# Designing an antibody Fv against a sigma-70 region 4 domain protein

The target is an RNA polymerase sigma-70 region 4 domain-containing protein: MADENLIKQTCKELGLTYKQLGEMIGISEGRVKQLAITEVGEQVEKSCSMLIKIKELEAKLNEQKELQALLKKFIS

The starting Fv, with VH and VL each numbered sequentially: VH: QVQLVQSGAEVKKPGASVKVSCKASGYTFGNPYIEWVRQAPRQGLEWMGEINLPSASTRLNQKFKDRVTMTRDTSTSTVYMELSSLRSEDTAVYYCAREDDGGGFAYWGQGTLVTVSS VL: DIVMTQTPLSLSVTPGQPASISCRSSQSLTYDDEFTFLYWYLHKPGQPPQLLIYEGSNRASGVPDRFSGSGSGTDFTLKISRVEAEDVGVYYCMQQLQFPPTFGGGTKVEIK

Structure prediction before any mutation:
């Protein structure tokens, strides 16, 4: 069980302001602030979970790109 | 331009239902919620509930939850508020509204007068 | 539900004079010292309500700077530095901390 609201967690993990999160998931900054202290609805919950997953996948892809670049230098 | 256009005034008898429409047009930055607020004669403003236009999910004021139904038609960008088992105290102007980025209700329809009389 | 109490119920103001409207909530609207969930609206005769102030003190787009909001916790004030004829109407505070959002009872402002 998460210790904090999913919006707060998402902003913390992704380095986002509430305004930036709102722009990404299609709701107003004021609504993001309200939901950060109340119950996050199903659609916002799914949107935040997907953003977190996307960040995880992007980090893994970047690690693969860095490894490939290093190997290319070594082989050449 | 953000614009909310509501259906016309209605006269109903006690026990009937009324369905008010609200057509949303114009650009609205990241704001899927349509709010419903009413004002009875010589009374203050009262929030009735909201509907998320894309998803159809709702939050309803507990006072009305057994009598109010909110629906939408995404193809026309229109939401509907239906109030059943009407009483004389339901006589009011009914407004739809939408938030701006700061969360206040910045965009309002023109209002729909519903009169409930025997 | 959060109860919002406005005072006074009405004001009769000489043009050009200041006006002050009070709003008190049954619980704090300032969450964790970060955000204030208090809004002010003006309902002019024959028009839908108009947003004046969001988040306690910020003027909405197009609202003249003679309108200012202040306060925190449970006590909030809307001030009009110089009342004009176009400011006539009923002023409402609203909280958006919790569902349902709730409004104060209104303050009617008239010109003497």
């Amino acid at each position: 069980m998460a210790d904090e609201n999913l919006i707060k967690q998402t902003c913390k993990e992704l380095g986002l302001t509430y305004k930036q999160l709102g722009e990404m998931i299609g709701i107003s900054e004021g609504r993001v602030k309200q939901l950060a202290i109340t119950e996050v609805g199903e659609q916002v919950e799914k949107s935040c979970s997907m953003l977190i997953k996307i960040k995880e996948l992007e980090a893994k892809l970047n690690e693969q790109k860095e490894l490939q670049a290093l190997l290319k230098k070594f082989i050449s | 331009q953000v614009q909310l256009v509501q259906s016309g005034a209605e006269v109903k008898k006690p026990g009937a239902s009324v369905k008010v429409s609200c057509k949303a047009s114009g650009y609205t930055f990241g704001n899927p919620y349509i709010e419903w607020v009413r004002q009875a004669p010589r009374q203050g403003l009262e929030w009735m509930g909201e509907i998320n236009l894309p998803s159809a999910s709702t939050r309803l004021n507990q006072k009305f939850k057994d009598r109010v139904t909110m629906t939408r038609d995404t193809s026309t960008s229109t939401v509907y508020m239906e109030l059943s088992s009407l009483r004389s105290e339901d006589t009011a102007v009914y407004y739809c509204a939408r938030e701006d980025d700061g969360g206040g209700f910045a965009y309002w329809g023109q209002g729909t007068l519903v009169t409930v009389s025997s | 539900d959060i109860v919002m109490t406005q005072t006074p119920l009405s004001l009769s103001v000489t043009p050009g004079q200041p006006a002050s409207i009070s709003c008190r909530s049954s619980q704090s609207l300032t969450y964790d010292d970060e955000f204030t969930f208090l809004y002010w609206y003006l309902h002019k005769p024959g028009q839908p309500p108009q947003l004046l102030i969001y988040e306690g003190s910020n003027r909405a787009s197009g609202v003249p700077d003679r309108f200012s909001g202040s306060g925190s916790g449970t006590d909030f004030t809307l001030k009009i530095s110089r009342v004009e004829a176009e400011d006539v109407g009923v002023y409402y505070c609203m909280q958006q901390l919790q569902f349902p959002p709730t409004f104060g009872g209104g303050t009617k402002v008239e010109i003497k």

Every verdict on binding here comes from rating a predicted interface, so structures and outcomes alike are computed, not measured.

## Step 1: VH P32R

VH P32, in CDR-H1, rests against target I27. What happens when a long, positive arginine takes the place of this compact ring?

Result: The replacement is predicted to be tolerated, without gain, so the starting design remains the reference, the best design so far. VH R32 lies against target G26 and forms a backbone-to-backbone hydrogen bond with it, while VH G30 and VH R59 lose hydrogen bonds to target S28 and E39, respectively. Gains and losses may simply cancel.

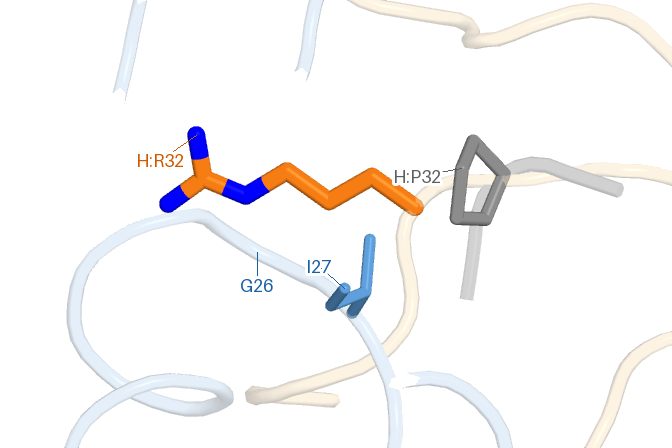
VH P32R beside target G26 and I27, with the old side chain gray, the new one orange and target residues blue. Dashes in these pictures mark polar contacts in a single prediction; only those that persist from model to model count as bonds in the text.

## Step 2: VL Q96E

In CDR-L3, VL Q96 hydrogen-bonds through its backbone to target Q34. Does it matter if the side chain keeps its shape but becomes negative?

Result: The variant ranks lower and is set aside. Its placement on the target is too uncertain for contacts to explain why.

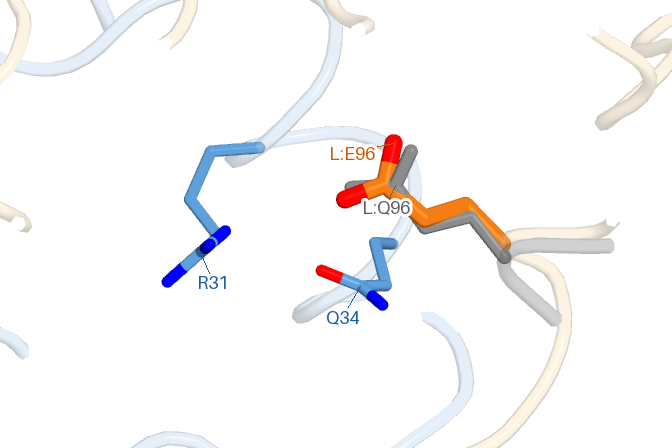
VL Q96E with target R31 and Q34.

## Step 3: VL P101F

VL P101, also in CDR-L3, has no consistent contact with the target. How does a larger, aromatic side chain fare here?

Result: The calculation favors it, and VL P101F enters the reference. The new ring just reaches target R31 and Q34, and the backbone hydrogen bond to target Q34 passes from VL Q96 to VL L97. Phenylalanine plausibly fills space that proline leaves open, though its own contacts are light.

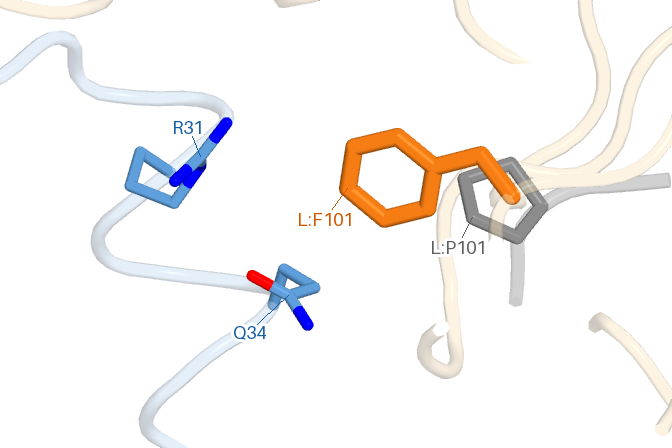
VL P101F with target R31 and Q34.

## Step 4: VH F29L

In the current reference, VH F29 of CDR-H1 leans on target G26. What follows from trading its ring for the smaller, branched leucine?

Result: The ranking is essentially unchanged, and the reference keeps phenylalanine. VH L29 makes no lasting contact with the target, which suggests that the contact with target G26 contributes little.

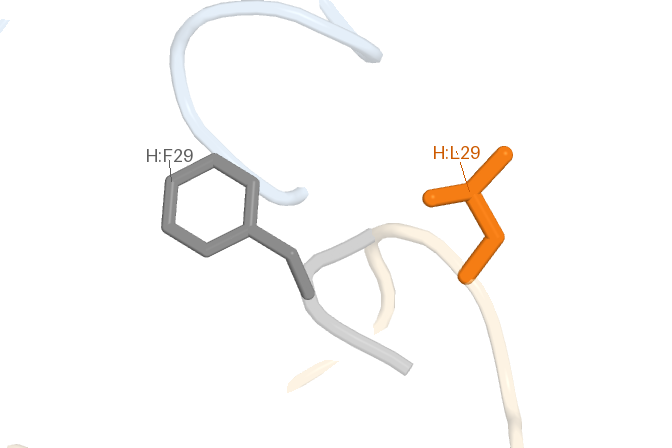
VH F29L, with the old binder laid onto the new pose and no target residue near enough to draw.

## Step 5: VH E50D

VH E50, in CDR-H2, forms a salt bridge with target R31. Aspartate has the same charge and is one methylene shorter. Are the two interchangeable?

Result: VH E50D is predicted to destabilize the complex, so glutamate stays. No reliable bound arrangement emerges. The shorter acid may struggle to reach target R31, since a salt bridge depends on distance as well as charge.

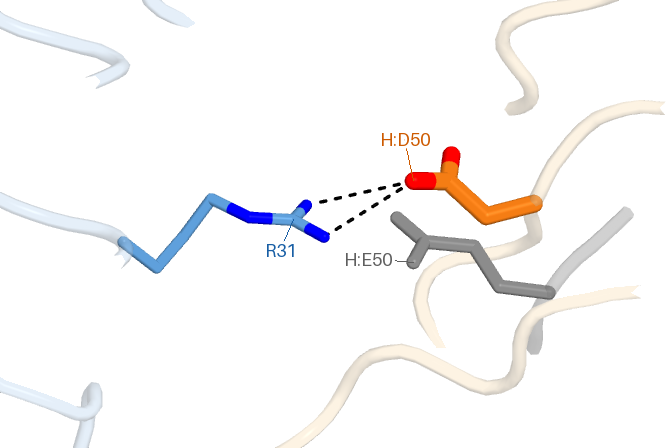
VH E50D with target R31.

## Step 6: VH G102H and VL D32Y/Q96E

VH G102 in CDR-H3 grazes target G30, VL D32 in CDR-L1 forms a salt bridge with target K8, and VL Q96 now lightly touches target R31 and Q34. What do these three replacements do together?

Result: The combination ranks about level with the reference and is not kept. VH H102 finds no steady partner. VL Y32 gives up the salt bridge, lies against target Y18, K33 and I37, and hydrogen-bonds to the backbone of target K33. VL E96 pairs with the charge of target R31, while CDR-H3 loses hydrogen bonds to target S28 and E29.

VL Q96E is disfavored alone in step 2, so its effect may depend on its surroundings, now including VL F101, or be offset by the other replacements.

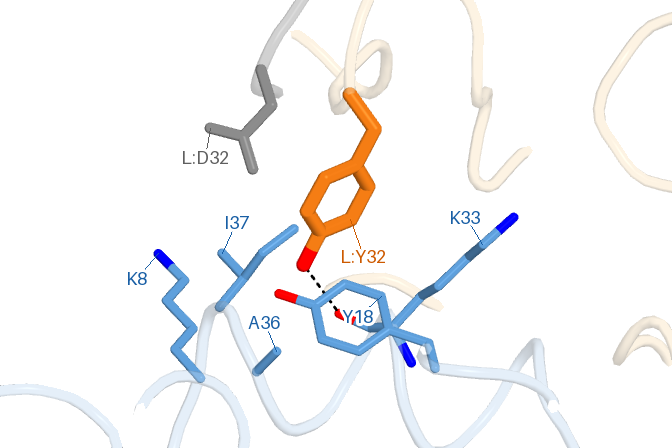
VL D32Y with target K8, Y18, K33, A36 and I37.

## Step 7: VL F35L

VL F35, in CDR-L1, sits against target Y18 and K33. How does leucine compare with the aromatic ring at this position?

Result: Leucine is predicted to be advantageous and is carried forward. VL L35 keeps target K33 as a neighbor and exchanges target Y18 for I37. Its branched side chain may fit better against isoleucine and the hydrocarbon stem of lysine than a flat ring does.

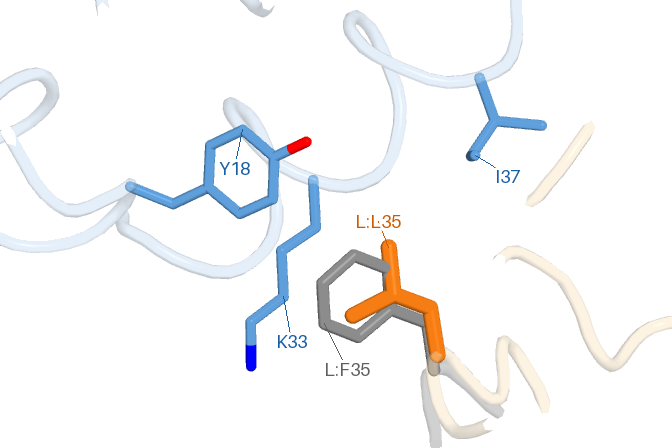
VL F35L with target Y18, K33 and I37.

## Step 8: VH E99R

VH E99, in CDR-H3, hydrogen-bonds to target S28 and forms a salt bridge with target R31. What is the effect of reversing its charge?

Result: The variant ranks far lower and is dropped. The calculation cannot place it on the target with confidence. A likely cause is that arginine turns an attraction to target R31 into a repulsion, while also adding bulk.

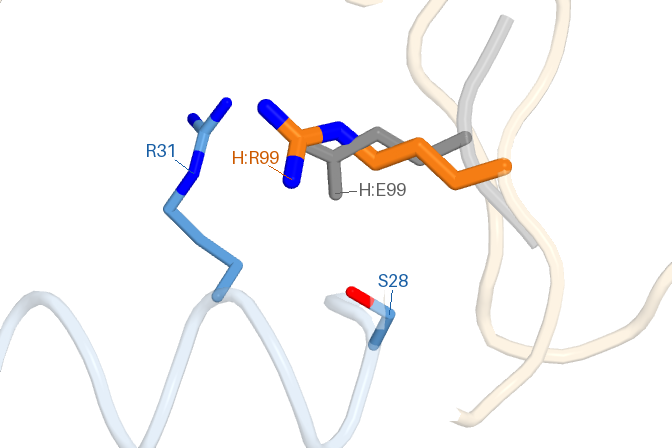
VH E99R with target S28 and R31.

## Step 9: VH N31H

VH N31, in CDR-H1, only brushes target G26. Does swapping its amide for a histidine ring make a difference?

Result: The design ranks higher, and VH N31H joins the reference. Histidine lightly touches target G26 and S28, and VH F29 settles against target G26. VH D101 loses its salt bridge with target K19 and a hydrogen bond to the backbone of target E29, but also escapes that glutamate's negative charge. These mixed changes offer no clear explanation for the gain.

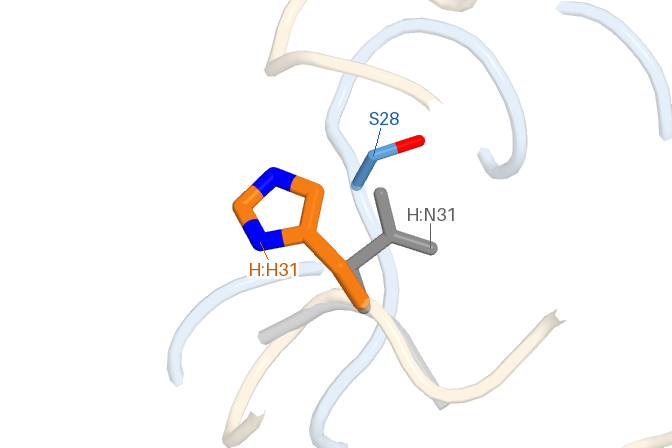
VH N31H with target S28.

## Step 10: VH F29T/S55L and VL Y31S

VH F29 rests on target G26, VH S55 in CDR-H2 just reaches target Q43, and VL Y31 in CDR-L1 lies against target I37. What if both aromatic residues become small and polar while the serine becomes leucine?

Result: The set is disfavored by the calculation, and the reference stands. VH L55 makes fuller contact with target Q43, but VH T29 has no steady partner and VL S31 only skims target I37. VL L35 also leaves target I37, and VL D32 loses its salt bridge with target K8. Since step 4 suggests that VH position 29 is forgiving, thinner packing around target I37 is a reasonable suspect, though no replacement is tested alone.

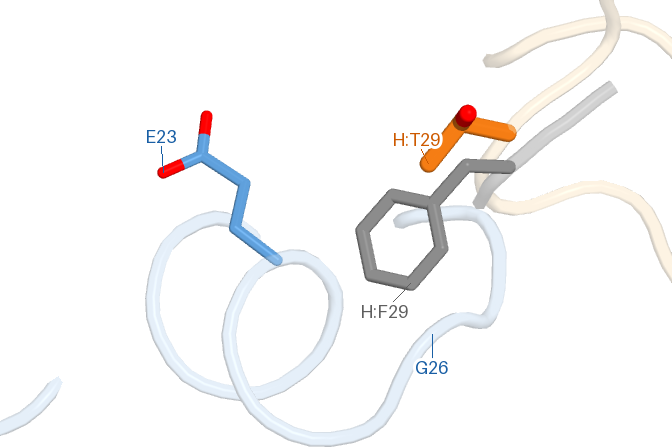
VH F29T with target E23 and G26.

## Step 11: VH Y33G

The ring of VH Y33, in CDR-H1, lies against target R31. How does the design respond to glycine, which removes the side chain and frees the backbone?

Result: The replacement is predicted to be damaging, and tyrosine is retained. VH G33 has no consistent target contact, and nearby VH F29 and VH G30 lose contacts with target G26 and S28, respectively. VH D101 regains the interactions it loses in step 9. The ring probably both supports the target arginine and helps hold CDR-H1 in place.

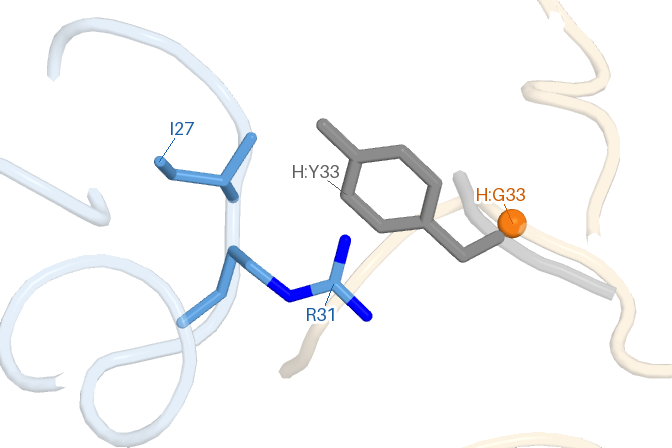
VH Y33G with target I27 and R31.

## Step 12: VH P32G and VL Q96F/L97Q

VH P32 contacts target I27, and VL Q96 grazes target Q34. VL L97 rests on target I37 and T38 and hydrogen-bonds through its backbone to target Q34. What comes of making the first flexible, the second aromatic and the third polar?

Result: Together they are predicted to stabilize the complex, and all three pass into the reference. VH G32 forms a backbone-to-backbone hydrogen bond with target G26, and VL F96 presses against target R31 and Q34. VL Q97 keeps the contacts with target Q34 and I37 but not T38.

In CDR-H2, VH N52 and VH P54 engage target Q43, and VH R59 bonds to the backbone of target E39. These gains may outweigh the losses, which include the salt bridge from VL D32 to target K8, but no single replacement can take the credit.

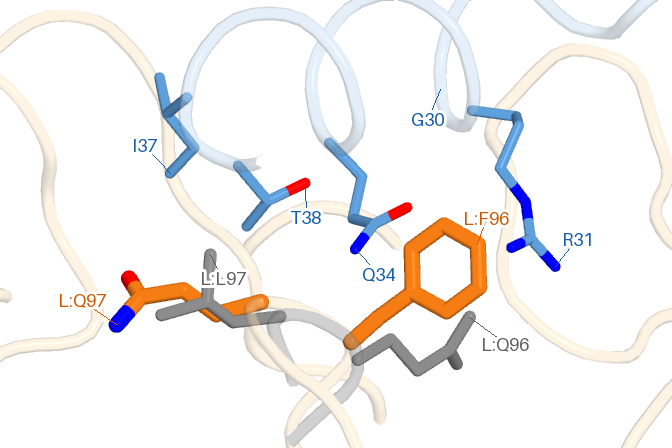
VL Q96F/L97Q with target G30, R31, Q34, I37 and T38.

## Step 13: VH Y33G

VH Y33 now follows a glycine and touches both target I27 and R31. How does the replacement from step 11 behave in this new setting?

Result: It is strongly disfavored by the calculation, and tyrosine again stays. VH G33 keeps neither contact, and VH N52 loses its hydrogen bond to target Q43. The larger penalty may reflect the ring's wider role here, or the looseness of two adjacent glycines.

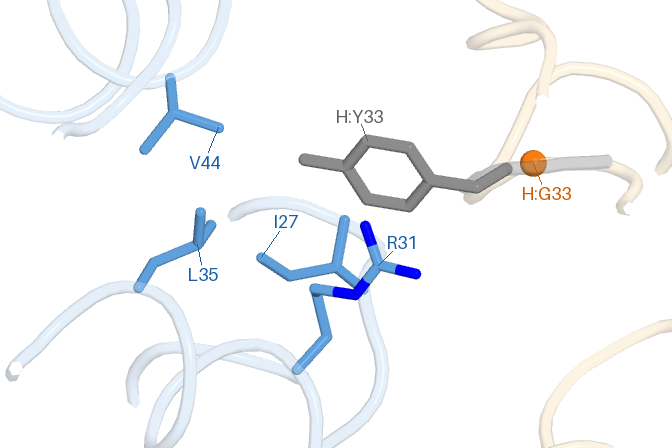
VH Y33G with target I27, R31, L35 and V44.

## Step 14: VL F99Y

VL F99, in CDR-L3, makes only glancing contact with target R31 and Q34. What does adding a hydroxyl to its ring do?

Result: Tyrosine is predicted to be tolerated but ranks about the same, so the reference is unchanged. VL Y99 hydrogen-bonds to target R31, while VH Y33 loses contact with target I27. The new bond may only repay that loss and the cost of taking a hydroxyl out of water.

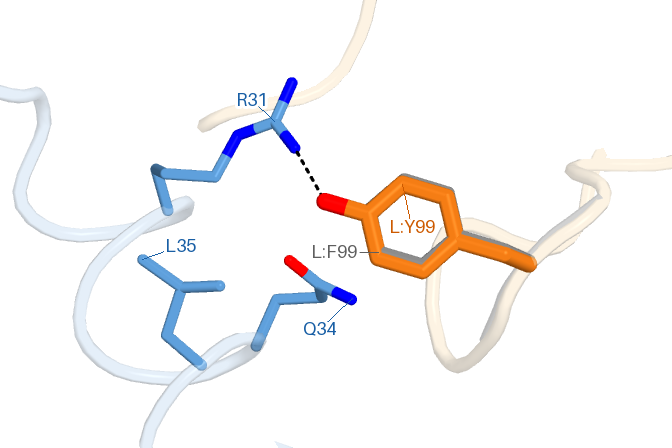
VL F99Y with target R31, Q34 and L35.

## Step 15: VH E99Q

VH E99 hydrogen-bonds to target S28 and lies against target R31, forming a salt bridge with it. Can glutamine, similar in size but neutral, stand in?

Result: The replacement is predicted to be severely damaging and is not adopted. VH Q99 keeps the bond to target S28 but loses both the salt bridge and the packing with target R31, and VL F101 also parts from that arginine. Together with step 8, this points to negative charge as the key property here.

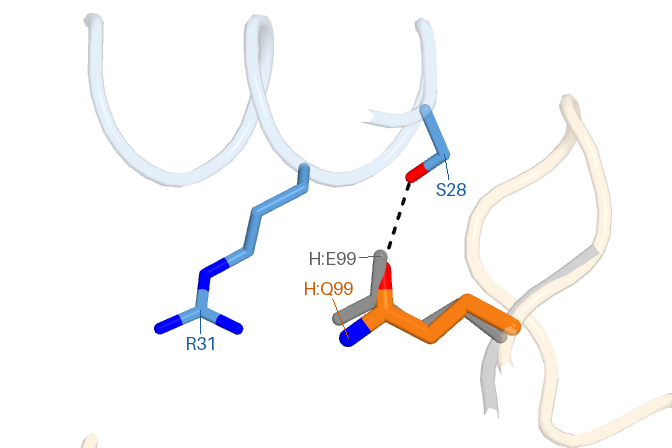
VH E99Q with target S28 and R31.

## What the predictions favor

The best design overall is the reference from step 12, carrying VH N31H/P32G and VL F35L/Q96F/L97Q/P101F. It ranks far higher than the start, and its interface is predicted with moderate confidence.

Its sequence: VH: QVQLVQSGAEVKKPGASVKVSCKASGYTFGHGYIEWVRQAPRQGLEWMGEINLPSASTRLNQKFKDRVTMTRDTSTSTVYMELSSLRSEDTAVYYCAREDDGGGFAYWGQGTLVTVSS VL: DIVMTQTPLSLSVTPGQPASISCRSSQSLTYDDELTFLYWYLHKPGQPPQLLIYEGSNRASGVPDRFSGSGSGTDFTLKISRVEAEDVGVYYCMQFQQFPFTFGGGTKVEIK

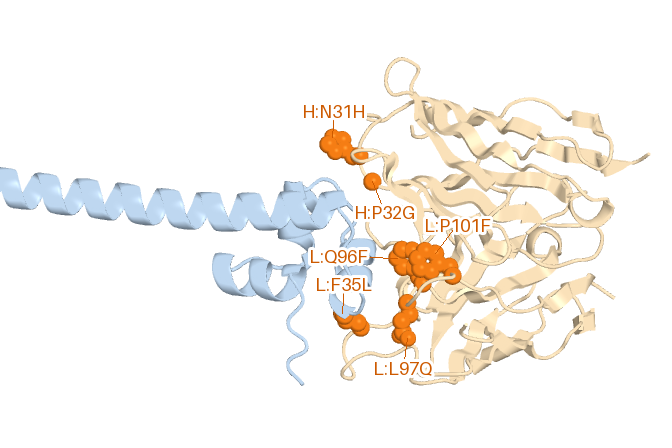
The whole final complex, with the target pale blue, the binder pale orange and side chains that differ from the start as orange spheres.

Above all, the predictions favor surrounding target R31 with acids and aromatic rings. VH E35, E50 and E99 supply salt bridges, and glutamate is preferred at both positions tested, VH 50 and 99. VH Y33, VL F96 and VL F101 add packing, with the two phenylalanines also covering target Q34.

Around target K33 and I37, the favored design offers aromatic or aliphatic side chains at VL Y31, L35 and F37, plus an acid, VL E55, for the lysine. Hydrogen bonds complete the modelled interface: VH G32 and VH D101 meet the target backbone at G26, E29 and G30, while CDR-H2 reaches target E39 and Q43. VH F29L and VL F99Y are tolerated without benefit.

The calculations argue against neutralizing or reversing VH E99, shortening VH E50 and removing the ring of VH Y33. Less firmly, they also discourage introducing VL Q96E on its own and thinning the packing around target I37.